The starting design is a 94-residue minibinder that lays two of its helices against a phage ABA sandwich domain-containing protein from Bacillus. The target sequence may be just one domain of that protein.

Target: MKMKGHVDVEQLVLLSAEQILTLSNSKFIDTVWMDWDNVSKVQSALDVFKNKGWKHDTLIKTAKQCNTSNIIAILNEYGKVMIENLHSEYGTKWFVSINYDVEMDTFYFEGEELCDALWMAVQKAIF

Starting design: MFFKKFVKLIAAFLQANGGVSFDLSALDSDEDAQEDFIQRLIEAAEKLAESARARATAGDSEAQNRIELYEFLIRYLRRVLRQNRRLKRRRRRR

Modelled complex:
């Protein structure tokens, strides 16, 4: 049985422009969404980006970079990550938790795919 | 430093549009200097948004796009500030 290795493009398009920019700050995601070094194009690039003028190839590249390994690395920047597999005769379920060190806050996520449970955790950590 | 890709571009953009100079070396300094730098970017963007709102009230049709841009940058920079504070607190507990 083949496990899902990275998020789908459909999962990325649900993010707001602000969320995509926050994800792009991660050193584990190196996709260029716009010309980061060109001040003269910032207004026009941001206007296009804000209105989700995202190229499909950029979405595909970013989705492949949002793989389980990179997502765990991203989460580890913010807190302690715990992953548990609950396997039974009815199938497999993945449980992901993040404990933020400062306030003892723990957030829990679950899913049939590990990648999806991790993706929910990233959305909480980013936002 | 987790925010360097876009924050440097924002600083250059705000400097070009607001006439305020930013010392980018602060981003290579300690977390307190980085936090202060992000806060100054927010303040500069807020002043530009305030100026753009005044122009929009006076009938400048292009000012509305500027308001939306600066407000977007402010929301994003506040997220960066929040994440930087979380990283700062985590390092101090280790």
């Amino acid at each position: 049985m083949k496990m899902k290795g990275h998020v789908d493009v459909e999962q990325l398009v649900l993010l707001s422009a602000e969320q995509i920019l926050t994800l792009s700050n991660s050193k584990f995601i190196d996709t260029v969404w716009m010309d980061w070094d060109n001040v003269s194009k910032v207004q026009s690039a941001l206007d296009v980006f804000k209105n989700k003028g995202w190229k499909h190839d950029t979405l595909i590249k970013t989705a492949k970079q949002c793989n389980t390994s990179n997502i765990i690395a991203i989460l580890n920047e913010y807190g302690k990550v715990m992953i548990e597999n609950l396997h039974s005769e009815y199938g497999t379920k993945w449980f992901v938790s993040i404990n933020y060190d400062v306030e003892m806050d723990t957030f829990y996520f679950e899913g049939e795919e590990l990648c999806d449970a991790l993706w929910m955790a990233v959305q909480k950590a980013i936002f | 430093m987790f925010f360097k890709k876009f924050v440097k571009l924002i600083a250059a953009f705000l400097q070009a549009n607001g006439g305020v100079s930013f010392d980018l070396s602060a981003l290579d300094s300690d977390e307190d200097a980085q936090e202060d730098f992000i806060q100054r970017l927010i303040e500069a963007a807020e002043k530009l948004a305030e100026s753009a709102r005044a122009r929009a009230t006076a009938g400048d049709s292009e000012a509305q796009n500027r308001i939306e841009l600066y407000e977007f940058l402010i929301r994003y920079l506040r997220r960066v500030l929040r994440q930087n504070r979380r990283l700062k607190r985590r390092r101090r507990r280790r």

The binder's first helix sets F6, L9 and F13 against a hydrophobic patch formed by the target's L21, W36, V42 and L46. Its long fourth helix adds F72 to that patch, makes salt bridges with the target's E18 and K50, and continues past the target's Y78 to V102. All structures and changes in binding described here are computed, and none has been measured. Each variant is compared with the working design, the best one so far.

What does A to K at position 16 do? This first-helix alanine only grazes the target's V39. Predicted affinity is lower, and the mutation is dropped. The variant has no reliable modelled placement, but a long, charged side chain may be a poor neighbor for valine.

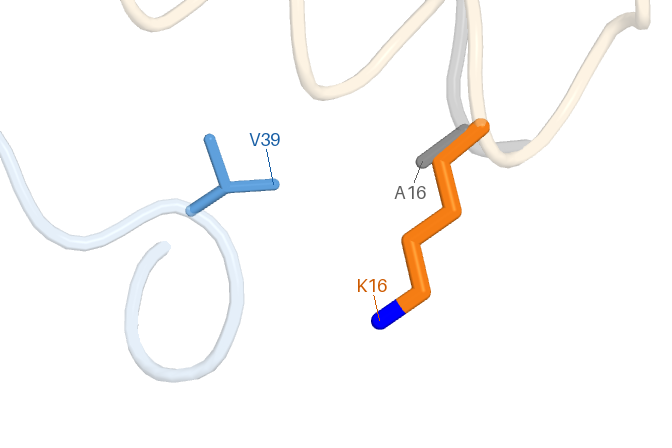
A to K at position 16, overlaid on the earlier pose near the target's V39, with the old side chain gray, the new one orange and target residues blue. The close-ups each come from a single predicted structure, whose polar contacts are dashed; the text follows the consensus of the predictions, so the two can differ.

How about I to L at position 38 with L to R at position 87? I38, in the third helix, has no lasting target contact, while L87, in the fourth, rests against the target's E77. The pair is expected to reduce affinity and is set aside. The binding geometry is uncertain, and neither mutation can be blamed individually.

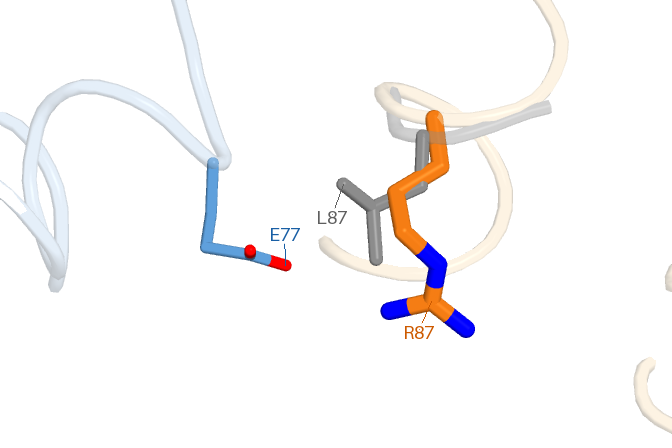
L to R at position 87, overlaid on the earlier pose beside the target's E77.

What comes of combining F to L at position 3, N to R at position 65 and R to Y at position 90? F3, ahead of the first helix, touches the target's N25, and N65, in the fourth helix, brushes its Q43. R90 lies against the target's Y78 and G79, hydrogen-bonds to the backbone of N76 and E77, and forms a salt bridge with D101.

This variant is predicted to bind more tightly and becomes the working design. L3 and R65 make only light contacts, while Y90 covers the target's E77, Y78 and G79. A broad ring may make up for the lost polar bonds, though the three mutations share the credit.

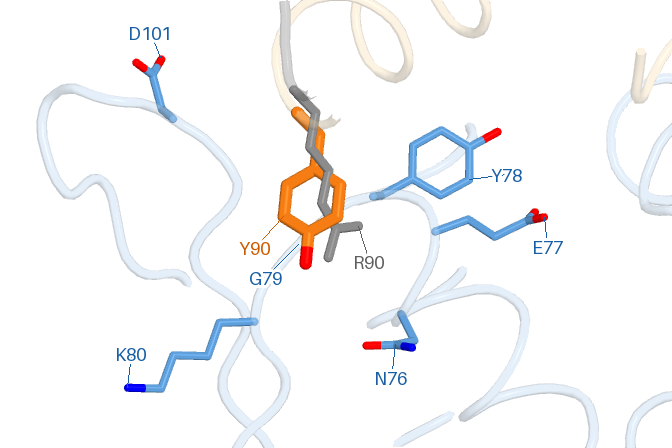
R to Y at position 90, with the target's N76 through K80 and D101.

What follows from R to M at position 82 and R to I at position 94? R82 hydrogen-bonds to the backbone of the target's last residue, F127, and the binder's terminal R94 skims the target's N76. Predicted affinity falls sharply, so both arginines stay. No dependable pose emerges. Methionine cannot supply arginine's hydrogen bond, which may account for part of the loss.

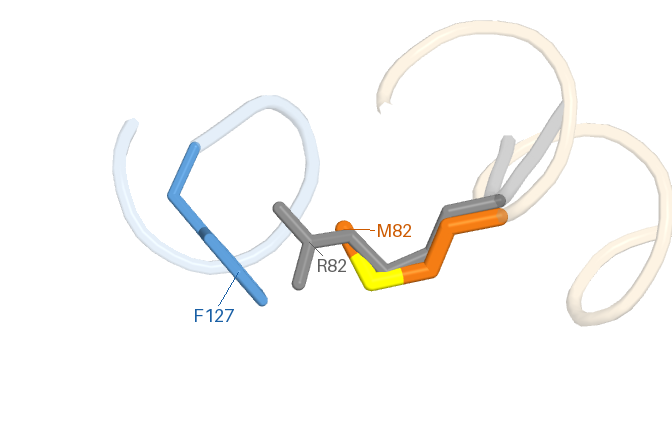
R to M at position 82, near the target's F127.

What about F to E at position 6 alongside R to M at position 79? F6 nestles against the target's L21, M34 and W36. R79, in the fourth helix, touches the target's E18 and bonds to the F127 backbone. The variant is predicted to bind far more weakly and is discarded. Its placement is unresolved. Putting a charge into the hydrophobic patch is a plausible cause, but the methionine could also contribute.

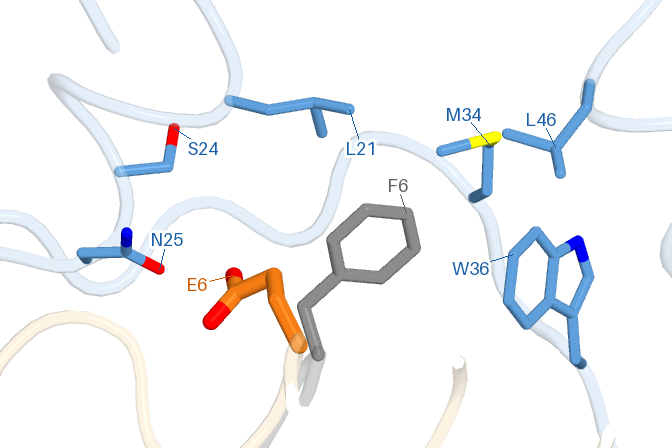
F to E at position 6, overlaid on the earlier pose among target residues including L21, M34 and W36.

How does R to I at position 79 fare with L to R at position 87? R79 has the contacts just described, and L87 now meets the target's E77 and Y78. These mutations are expected to enhance affinity greatly, and both enter the working design.

I79 fits against the target's E18, Q19, T22 and F127, while R87 keeps leucine's contacts and adds a hydrogen bond to Y78. The binder's Q83 also trades a bond to Y78 for one to the target's I126 backbone. Closer packing and new polar contacts could both be helping.

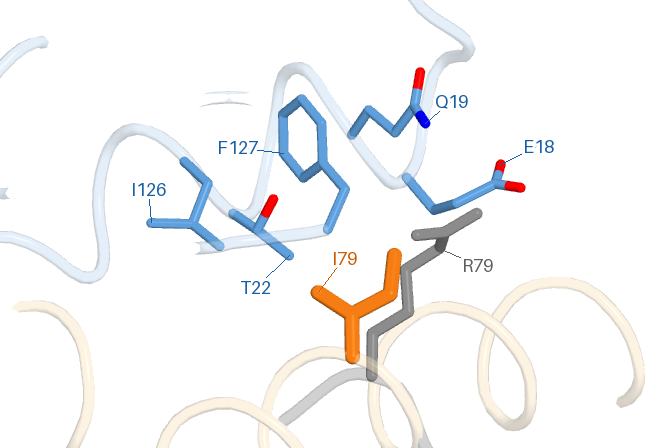
R to I at position 79, surrounded by the target's E18, Q19, T22, I126 and F127.

What is the effect of R to N at position 87? The arginine lies along the target's E77 and Y78, hydrogen-bonding to the latter. Predicted affinity is much lower, and R87 remains. The model cannot place this variant with confidence. Asparagine is polar too, but is probably too short to span the gap.

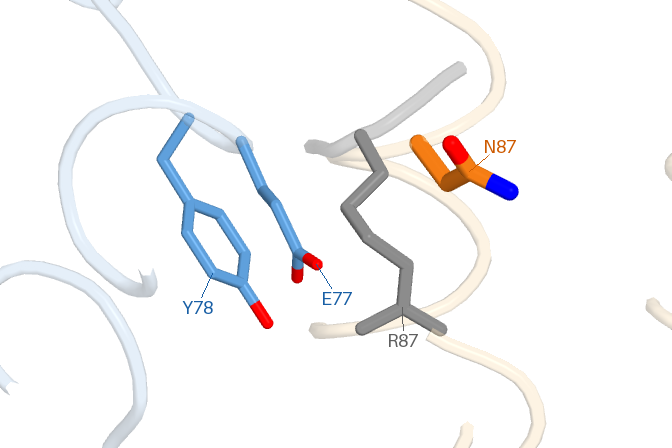
R to N at position 87, overlaid on the earlier pose by the target's E77 and Y78.

And L to D at position 73? This fourth-helix leucine makes only glancing contact with the target's L46. The mutation is expected to reduce affinity severely and is not kept. There is no trustworthy pose to inspect, but aspartate is costly to bury and a poor helix former, so it may disturb the binder's fold as well as the interface.

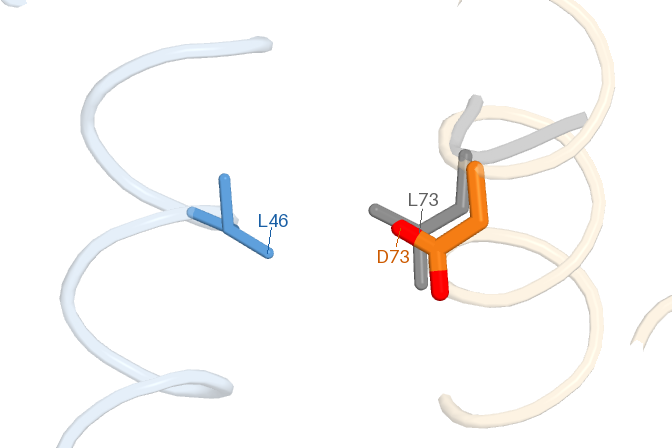
L to D at position 73, overlaid on the earlier pose near the target's L46.

What happens with I to R at position 79, restoring the original residue? Isoleucine touches the target's E18, Q19, T22 and F127. The reversion is predicted to bind more weakly, so I79 stays. Arginine retains only E18 and T22, and the binder's Q83 loses its bond to the target's I126. This isolates a benefit of isoleucine, whose compact, branched shape seems to fit better despite the nearby negative charge.

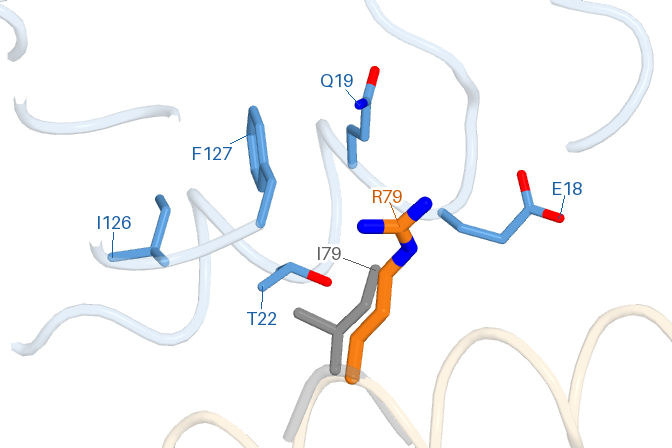
I to R at position 79, with the target's E18, Q19, T22, I126 and F127.

Where does L to T at position 69 lead? In the fourth helix, L69 leans on the target's Q43 and L46. Predicted affinity rises, and the working design takes the threonine. T69 touches Q43 and hydrogen-bonds to it, while the binder's F72 picks up contact with L46. A small polar residue appears to suit this edge of the hydrophobic patch.

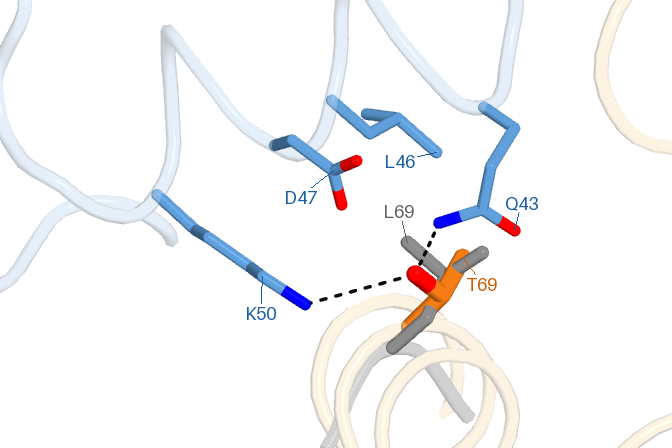
L to T at position 69, near the target's Q43, L46, D47 and K50.

What does Y to F at position 76 change? The tyrosine, also in the fourth helix, sits against the target's L21 and T22. This mutation is expected to enhance affinity and is carried forward. F76 touches the same two residues, and the binder's F2 gains contact with the target's N25. The local contacts do not explain the gain, though removing a partly buried hydroxyl could help.

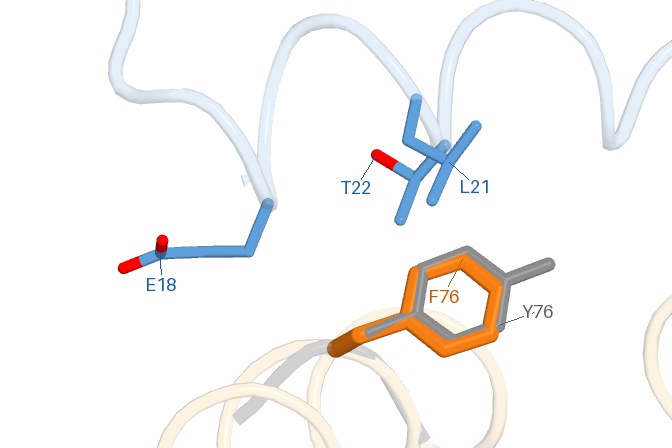
Y to F at position 76, beside the target's E18, L21 and T22.

How does R to N at position 87 behave in this updated design? Besides its E77 and Y78 contacts, the arginine now bonds to the backbone of the target's N25. The variant is predicted to bind much more weakly and is rejected. N87 makes no stable contact, the binder shifts, and its F2 leaves the target's N25, S26 and K27. Arginine's reach likely helps hold the binder in position.

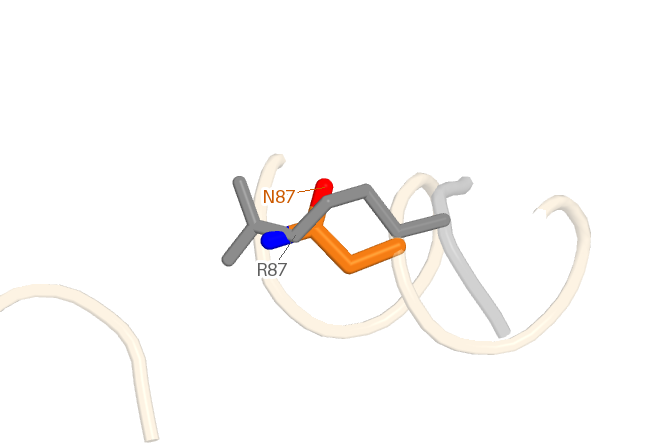
R to N at position 87, with the earlier binder overlaid on the new pose and no target residue near enough to draw.

What about Y to L at position 90? The ring spans the target's E77, Y78 and G79. Predicted affinity drops steeply, so tyrosine is retained. Leucine reaches only Y78, and the binder's Q83 loses a hydrogen bond to the target's T22. Hydrophobicity alone seems insufficient here, and the breadth of the ring probably matters.

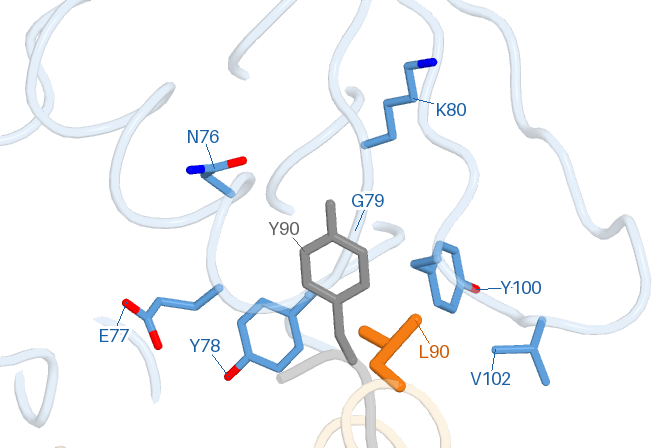
Y to L at position 90, with the target's N76 through K80, Y100 and V102.

What results from F to N at position 6, R to Y at position 89 and R to L at position 93? F6 contacts the target's L21 and W36. Both arginines touch the target's V102, and R93 also bonds to the D101 backbone. The combination is expected to reduce affinity greatly, and none of it is kept. No convincing pose forms. This is consistent with position 6 needing a hydrophobic residue, although replacing the arginines could matter too.

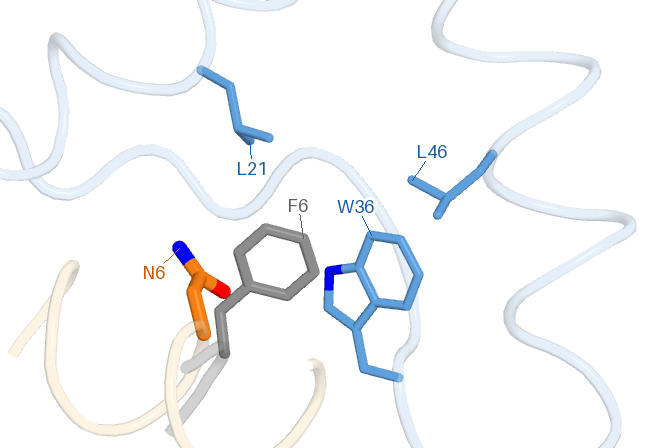
F to N at position 6, overlaid on the earlier pose near the target's L21, W36 and L46.

How do R to Y at position 66 and R to A at position 86 play out? R66 just reaches the target's Q43. R86 lies against the target's Y78 and Y100 and bonds to the backbone of K124 and A125. Predicted affinity is lower, leaving the working design unchanged. Y66 makes fuller contact with Q43, but A86 keeps only Y78. The lost backbone bonds are a likely cost, though the mutations are not tested separately.

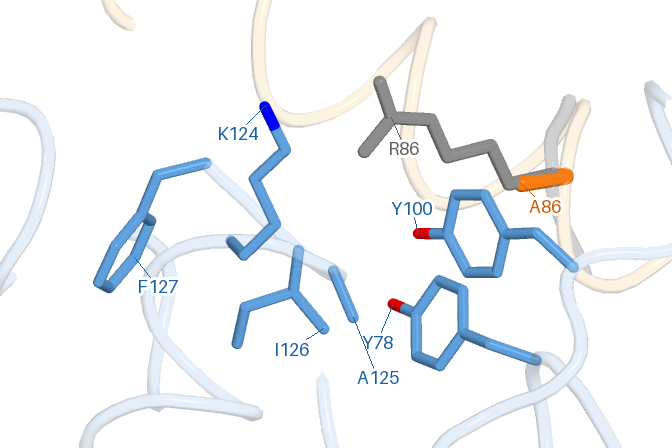
R to A at position 86, with the target's Y78, Y100 and K124 through F127.

What does A to L at position 12 bring? This first-helix alanine lightly touches the target's V39. The variant is predicted to bind more weakly, so alanine stays. Leucine finds no consistent partner on the target, and the contacts offer no clear reason for the loss.

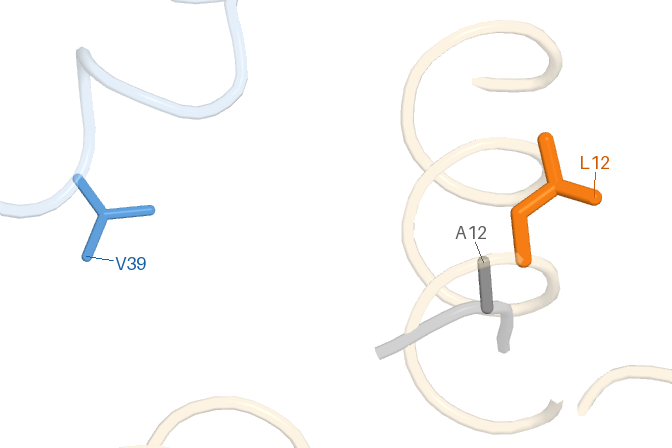
A to L at position 12, near the target's V39.

The best design overall carries L3, R65, T69, F76, I79, R87 and Y90. It has a confidently modelled interface and a far higher predicted affinity than the start.

Final design: MFLKKFVKLIAAFLQANGGVSFDLSALDSDEDAQEDFIQRLIEAAEKLAESARARATAGDSEAQRRIETYEFLIRFLRIVLRQNRRRKRYRRRR

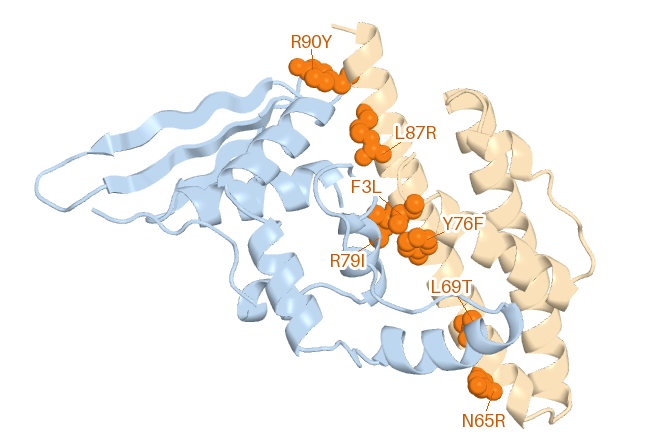
The final complex, with the target pale blue, the binder pale orange and side chains that differ from the start shown as orange spheres.

For this target, the predictions favor a hydrophobic center, with binder residues F6, L9, F13, F72, L73 and F76 covering the target's L21, W36, V42 and L46. Next to it, they favor a compact, branched side chain at binder position 79 against the target's Q19 and T22, and a small hydrogen-bonding one at position 69 facing Q43.

Farther along the fourth helix, they favor a long arginine at position 87 and a broad aromatic ring at position 90, both against the target's E77 and Y78. Arginines at 82, 86 and 93 reach the target's backbone and look worth keeping, though each is replaced only alongside other mutations. The predictions disfavor charged or polar residues in the hydrophobic center, asparagine at 87, leucine at 90, and the bulkier side chains tried at 12 and 16 near the target's V39.